A tryptophan flanked by leucines and arginines marked the binding site, which lay across several strands and an adjoining loop of a pseudouridine synthase from unclassified Bacillota. The sequence used may be one domain of the enzyme.

Target: MLNKPRGYVTTLSDEKGRKNVSELVQDCGGRVYPVGRLDLYSEGLLLMTNDGEFANRIMHPKKEIEKKYLVWVSGYREGCEETLRQPIEIDGRMTQPAKLRLLSRKDETALFEFVIHEGRNRQLRRLCEAAGLRVTRLRRIAEGPLTLGELPTGAWRPLNGQELEALERALEGR

Starting binder: SMILDHYLAMSEKDRMEIIMYMAKEAIKYGLSASALRRLVKRVLKEEFPGKYDDEDLRYEVDVFYYRVMFWVEKLQQ

Co-folded model of the target and the binder:
């Protein structure tokens, strides 16, 4: 598990020479690659693995697992939550309605929790933009039974046996 | 989850009082991120006895921590 900082790409090769997440896990004692993605300026929970079967199960689960995000926005106004709950069209298909709760607000700045089961390209950013909001920070803090917790930005840790079992059960819909 | 259900029983007013208290303590003593997380965990354990080591409680500790940090940043502006 990596706590991805902003400004790192999730690909192992980048023709533009941008920093990539492999630079942050060089000390793990083996070759690992990202399973799933976070946008260049998004941060938080990213799984890394050297197991191709495990990677395939995460990317092609029998049951999609919940992903929980913290989203900092500017331009908040009363009633934007109703718009944020509406599906949007991405690549010719409508999204599922997002679950959200307003955690904190001061003036036009707000902190939301978002819960989604899909990970479409820039989905939360597009959703917020459609509601007239500007995303200032976006952090994935949970993926199924996994939580980011106290893991510092740019740091990594292995999953323990209980976390692995819980994740596999969630991916299989059990 | 069970923890989420019990958490929803707390009023938003009571949650905000705890959040503001912890934000002011963090500023006053210059608490590190880890020290603040420990403070959040202790406070939530006192409000939700017997639930602080549950996986769902770990998530709610994180959510509370970020709510506190939102106000730490705003109070310092």
């Amino acid at each position: 598990m990596l706590n991805k900082p902003r400004g790192y790409v999730t690909t192992l090769s980048d023709e533009k020479g941008r920093k990539n997440v492999s630079e942050l896990v060089q000390d793990c004692g083996g070759r690992v690659y990202p399973v799933g993605r976070l946008d260049l300026y998004s941060e938080g929970l990213l799984l890394m693995t050297n197991d191709g079967e495990f990677a395939n199960r995460i990317m092609h689960p029998k049951k999609e697992i919940e992903k929980k995000y913290l989203v900092w926005v500017s331009g908040y106004r009363e009633g934007c939550e109703e718009t944020l709950r509406q599906p949007i069209e991405i690549d010719g298909r409508m999204t599922q309605p997002a679950k959200l709760r307003l955690l904190s607000r001061k003036d036009e700045t707000a902190l939301f929790e978002f819960v989604i089961h899909e990970g479409r390209n820039r989905q939360l950013r597009r959703l917020c933009e459609a509601a007239g909001l500007r995303v200032t920070r976006l952090r994935r803090i949970a993926e199924g039974p996994l939580t980011l917790g106290e893991l510092p930005t740019g740091a990594w840790r292995p999953l323990n046996g209980q976390e692995l079992e819980a994740l596999e059960r969630a991916l299989e819909g059990r | 989850s069970m923890i989420l259900d019990h958490y929803l029983a707390m009023s938003e007013k009571d949650r905000m009082e705890i959040i503001m208290y912890m934000a002011k303590e963090a500023i006053k003593y210059g608490l590190s991120a880890s020290a603040l997380r420990r403070l959040v965990k202790r406070v939530l354990k006192e409000e939700f006895p017997g639930k602080y080591d549950d996986e769902d409680l770990r998530y709610e500790v994180d959510v509370f921590y970020y709510r506190v940090m939102f106000w730490v940043e705003k109070l310092q502006q």

Nothing was tested at the bench: all structures and effects on binding were model predictions. The 77-residue minibinder met the target mainly through its fourth helix. Each mutant was made from, and compared with, the baseline, meaning the best design up to that point.

## Mutant 1: R37K, D62A, Y66M

Binder Arg37 lay against target Glu150, binder Asp62 hydrogen-bonded to the backbone of target Gly149, and binder Tyr66 rested on target Leu70, Trp72 and Arg139, hydrogen-bonding to the last. By the model, the mutant was far less likely to bind, and it was dropped. It could not be placed reliably on the target. Disturbing three contacts at once may have been too much, but no single edit could be blamed.

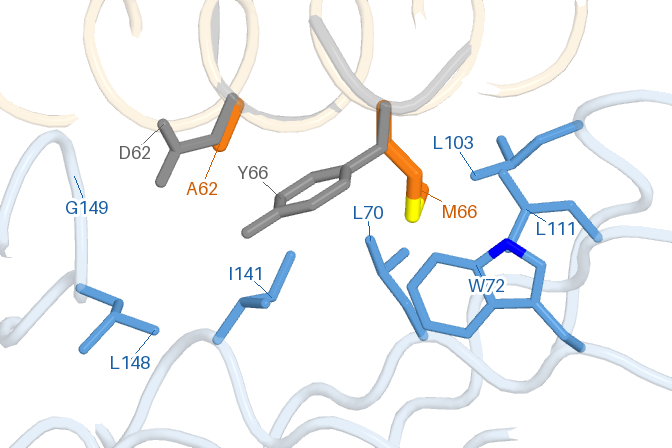
Y66M and D62A laid onto the earlier pose near target Leu70, Trp72 and Gly149, with old side chains gray, new ones orange and target residues blue. Only one of the repeated predictions is pictured each time, with dashes for its possible hydrogen bonds; the discussion ignores those that don't recur across predictions.

## Mutant 2: R58P

Binder Arg58, in helix 4, only grazed target Thr147. Computed binding stayed about level, so the baseline stood. Proline grazed the same residue, while binder Asp62 lost hold of target Gly149. Proline usually strains a helix, but no net cost appeared here.

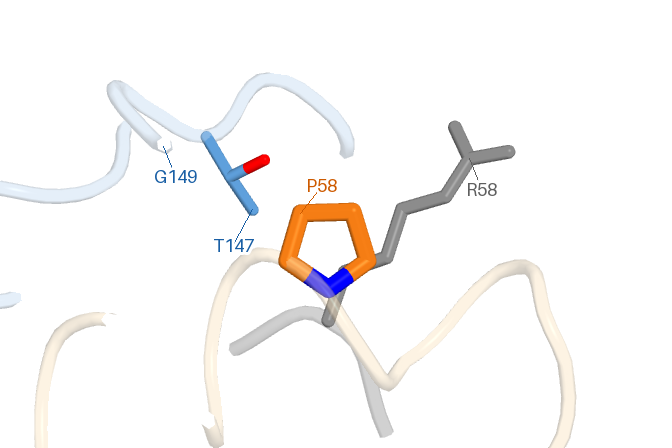
R58P with target Thr147 and Gly149.

## Mutant 3: E60K

Binder Glu60 formed a salt bridge with target Arg101. The charge reversal left the modelled interaction essentially unchanged and was not kept. Lysine found no lasting partner, but binder Arg58 now lay on target Thr147 and paired with target Glu163, perhaps offsetting the loss.

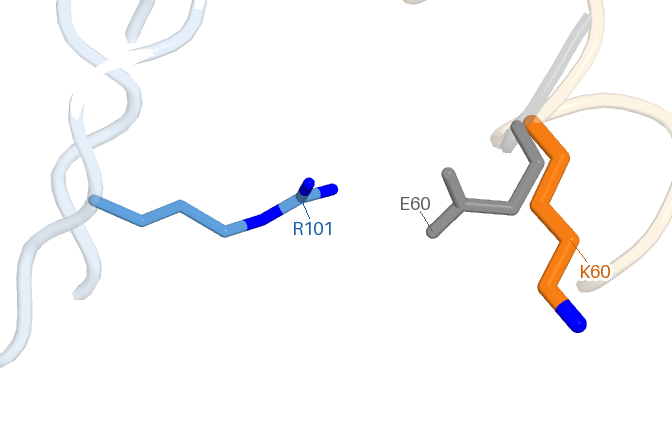
E60K with target Arg101.

## Mutant 4: I18M

Binder Ile18, in helix 2, had no persistent contact with the target. Computed binding went up, and I18M entered the baseline. Methionine also stayed off the interface. Binder Leu4 and Arg67 came close to target Arg101, and binder Asp62 left target Gly149. The contacts did not explain the gain, though repacking within the binder may have contributed.

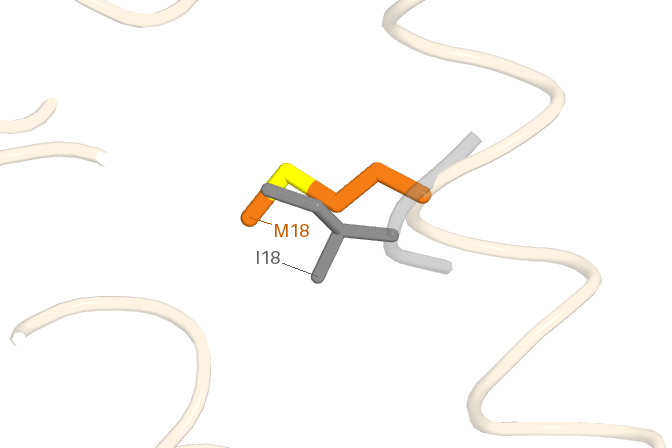
I18M, with no target residue near enough to be drawn.

## Mutant 5: R58A, R67I, F70W

In the baseline, binder Arg58 paired with target Glu163 but sat near target Arg157. Binder Arg67 lay on target Leu103 and hydrogen-bonded to its backbone, close to target Arg101. Binder Phe70 covered target residues 104–106 and 109–111.

The modelled interaction got stronger, and all three edits were carried forward. Ala58 skimmed target Thr147, Ile67 rested on target Leu103, and Trp70 reached target Trp72 while leaving Lys106. Binder Asp5 and Leu8 engaged target Arg101, and binder Trp71 hydrogen-bonded to target Ser104. Removing two arginines from beside like charges plausibly helped, although the edits' contributions could not be separated.

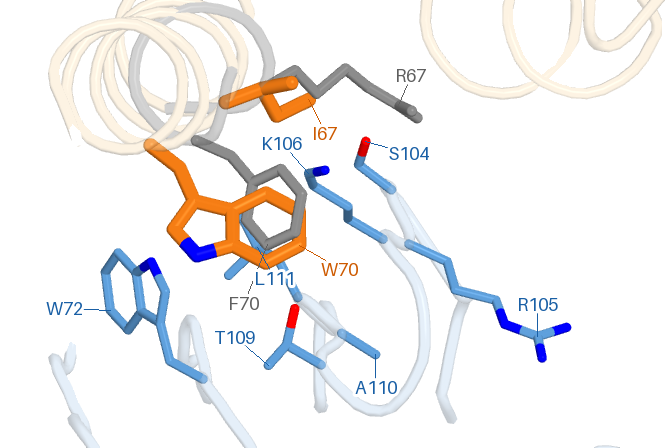
F70W and R67I with target Trp72, Ser104, Lys106 and Leu111.

## Mutant 6: L4K

Binder Leu4, in helix 1, lightly brushed target Arg101, Leu103 and Glu113. The lysine version was less likely to bind, by the model, and was discarded. Lys4 pressed against all three residues and formed a salt bridge with Glu113. Placing a positive charge beside Arg101 and the nonpolar Leu103 may have cost more than the bridge returned.

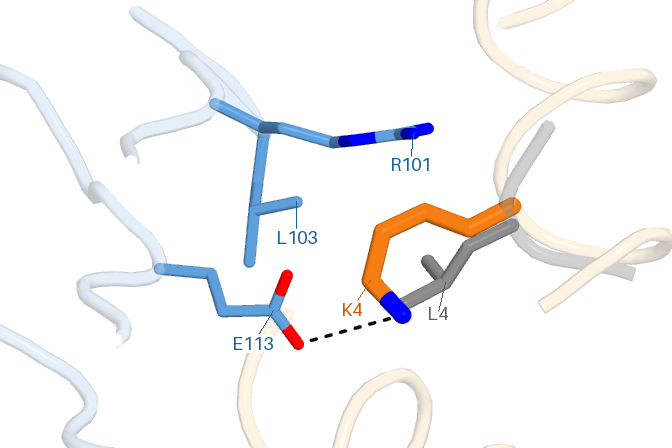
L4K with target Arg101, Leu103 and Glu113.

## Mutant 7: K74L

Binder Lys74, near the end of helix 4, lay against target Lys106 and hydrogen-bonded to target Thr109. Computed binding rose, and K74L joined the baseline. Leucine gave up the hydrogen bond but stayed on Lys106. Binder Tyr7 gained a hydrogen bond to the backbone of target Leu103, and binder Ile67 reached target Leu111. A neutral side chain probably suited the lysine's hydrocarbon stem better than a second positive charge had.

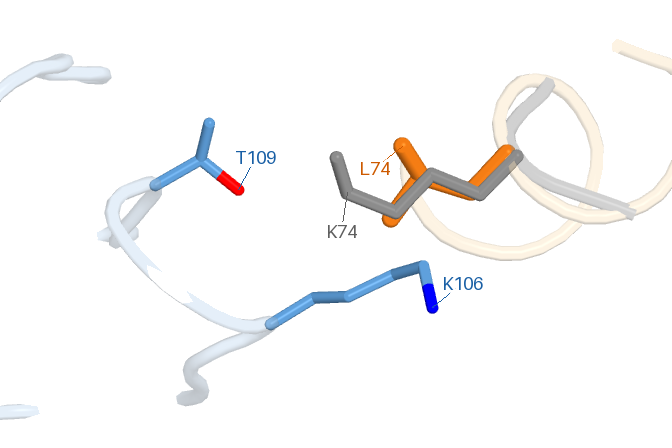
K74L with target Lys106 and Thr109.

## Mutant 8: L74V

Binder Leu74 rested on target Lys106. The model rated the mutant about as likely to bind, and leucine was retained. Valine kept the contact, although binder Ser34 lost a hydrogen bond to target Glu150. Being neutral and nonpolar seemed to matter more here than size.

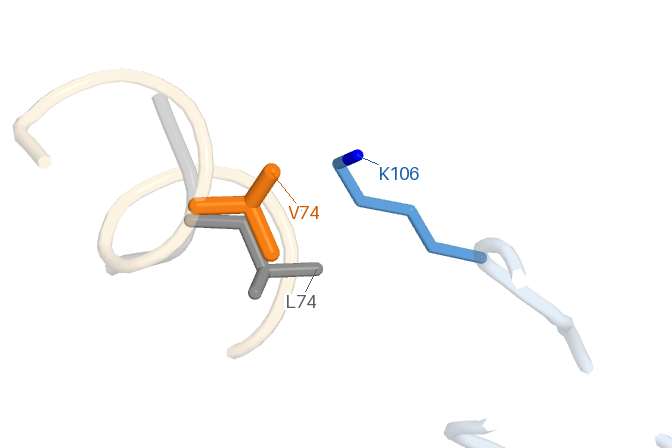
L74V with target Lys106.

## Mutant 9: A58E

Binder Ala58 made only glancing contact with target Thr147. Computed binding hardly moved, and the baseline stayed. Glutamate found no steady partner, and binder Tyr7 and Ile67 lost their respective contacts with target Leu103 and Leu111. Like the proline result, this suggested a permissive position at the rim.

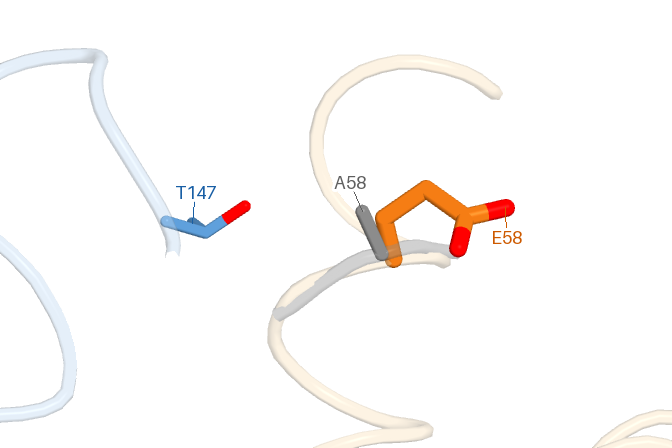
A58E with target Thr147.

## Mutant 10: W70F

Binder Trp70 spanned target Trp72, Ser104, Arg105, Thr109, Ala110 and Leu111. Restoring phenylalanine left the modelled interaction much the same, so tryptophan remained. The smaller ring traded target Trp72 for Lys106, and a few contacts elsewhere shifted. Either aromatic appeared sufficient, suggesting that the gain in mutant 5 owed more to its other edits.

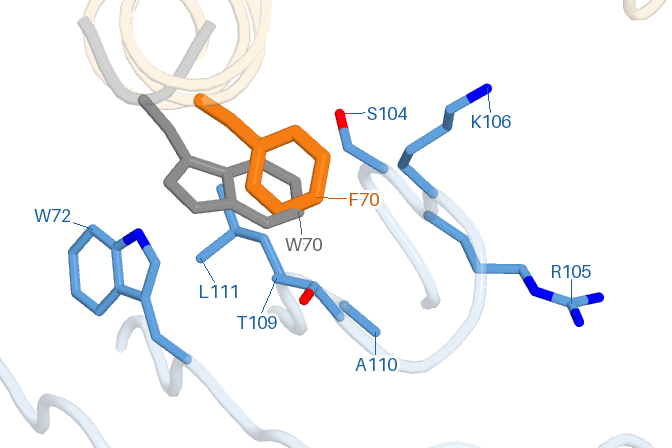
W70F with target Trp72, Ser104, Lys106 and Leu111.

## Mutant 11: D5G

Binder Asp5, in helix 1, formed a salt bridge with target Arg101. Predicted binding held steady, and the edit was not adopted. Glycine scarcely reached the arginine. The bridge was probably worth little, as is common for ion pairs exposed to water.

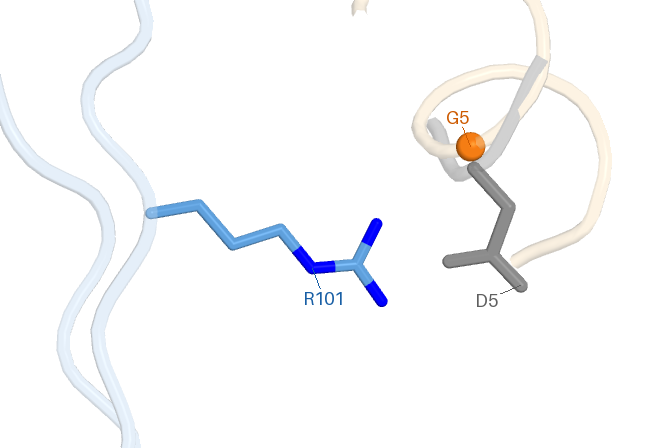
D5G with target Arg101.

## Mutant 12: D5W

This edit also replaced binder Asp5, the salt-bridge partner of target Arg101. The modelled interaction got neither stronger nor weaker, leaving the baseline in place. Tryptophan only brushed the arginine. With both the smallest and largest residues tolerated, the position seemed to contribute little.

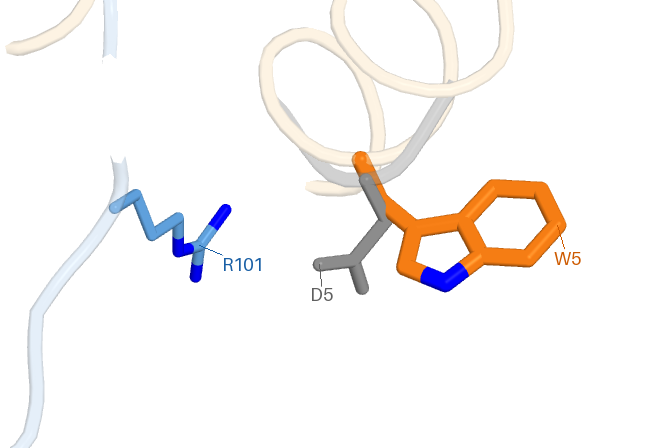
D5W with target Arg101.

## Mutant 13: L4Y

Binder Leu4 sat loosely against target Arg101, Leu103 and Glu113. Computed binding was comparable with the baseline, which was kept. Tyrosine settled onto Arg101 and Leu103 and hydrogen-bonded to the backbone of target Leu102. Binder Glu60 replaced Asp5 as the partner of target Arg101, and binder Tyr7 and Leu8 lost contacts. Gains and losses may have cancelled, and the tolerance for bulk pointed to charge as the problem with lysine.

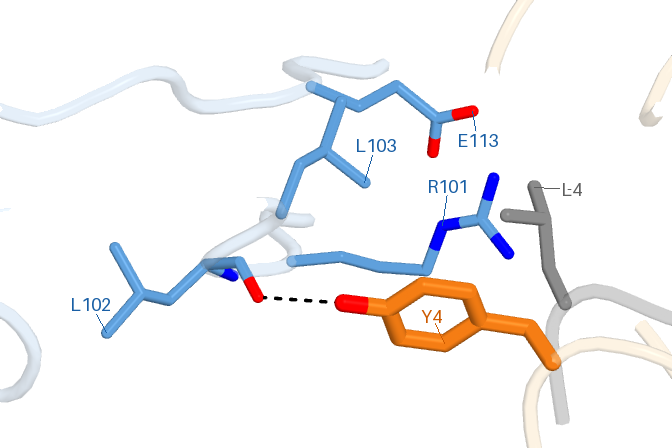
L4Y with target Arg101, Leu102, Leu103 and Glu113.

## Mutant 14: A9S, E25R, Y66E

Binder Ala9 and Glu25 had no regular target contacts, whereas binder Tyr66 lay on target Leu70, Trp72 and Arg139 and hydrogen-bonded to the arginine. By the model, binding was about equally likely, and none of the edits was kept. Ser9 and Arg25 stayed clear of the target. Glu66 lost Trp72 but still touched Leu70 and formed a salt bridge with Arg139, which may have compensated for the missing ring.

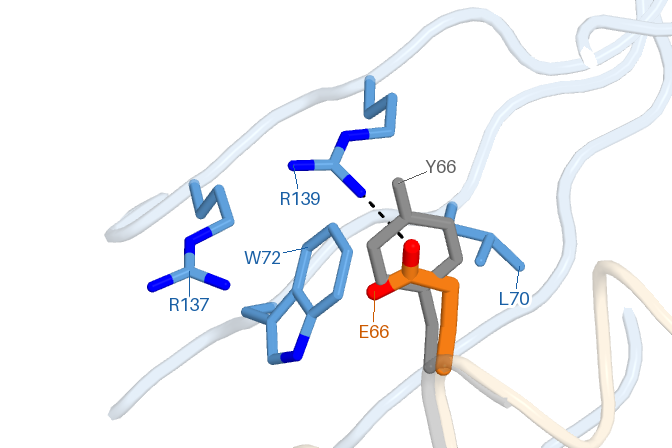
Y66E with target Leu70, Trp72, Arg137 and Arg139.

## Mutant 15: Y66W

Binder Tyr66, with its hydrogen bond to target Arg139 and its ring on target Leu70 and Trp72, was now edited alone. The modelled interaction showed no clear change, and tyrosine stayed. Tryptophan touched all three residues and added target Arg137, but lacked the hydrogen bond. Broader coverage may have made up for it.

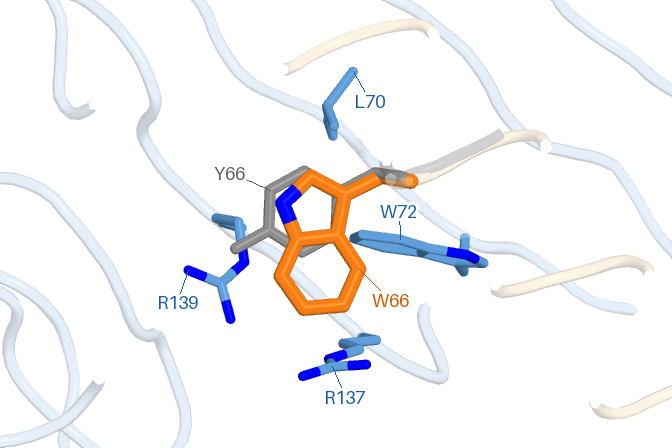
Y66W with target Leu70, Trp72, Arg137 and Arg139.

## Mutant 16: W70N

Binder Trp70 covered the patch formed by target Trp72, Ser104, Arg105 and residues 109–111. Computed binding went down, and the edit was rejected. Asparagine only skimmed Trp72, Ser104 and Leu111, and binder Tyr7 and Ile67 each lost a contact. A small polar side chain was probably unable to cover a surface that either aromatic ring had filled.

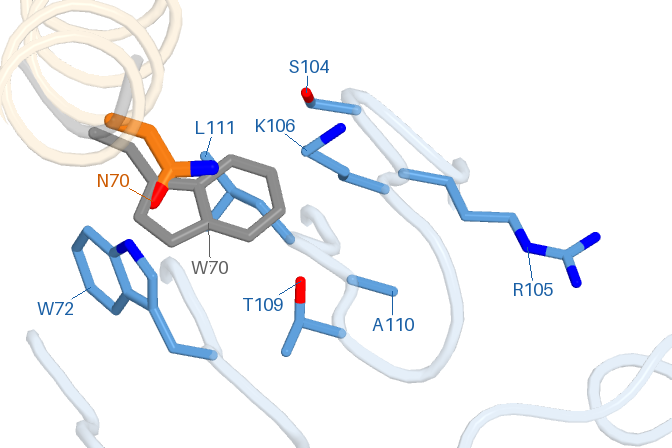
W70N with target Trp72, Ser104 and Leu111.

## Final design and requirements of the site

The best design was mutant 7, which carried I18M, R58A, R67I, F70W and K74L. By the model, it was far more likely to bind than the starting design, and its interface was predicted with confidence.

Final binder: SMILDHYLAMSEKDRMEMIMYMAKEAIKYGLSASALRRLVKRVLKEEFPGKYDDEDLAYEVDVFYYIVMWWVELLQQ

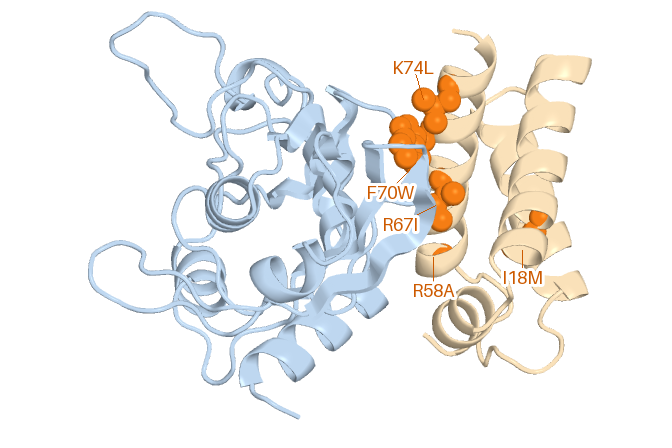
The final complex, with the target pale blue, the binder pale orange and side chains that differ from the start as orange spheres.

Helix 4 carried most of the interface. The predictions favored a large aromatic at binder position 70, over target Leu111, and a neutral aliphatic residue at 74, against target Lys106. Isoleucine at 67 fitted target Leu103 and Leu111, although that edit was never tested alone. Position 66 accepted an aromatic or, in a combined mutant, a glutamate facing target Arg139. Binder Tyr59, on target Lys68, Ile141, Ala142 and Thr147, and binder Trp71, by target Ser104 and Lys106, also made contacts but were never varied.

Binder positions 5, 58 and 60 tolerated change, and methionine was favored at 18, away from the interface. The predictions argued against lysine at 4 or 74, near the target's own positive charges, against a small polar residue at 70, and against combining R37K, D62A and Y66M.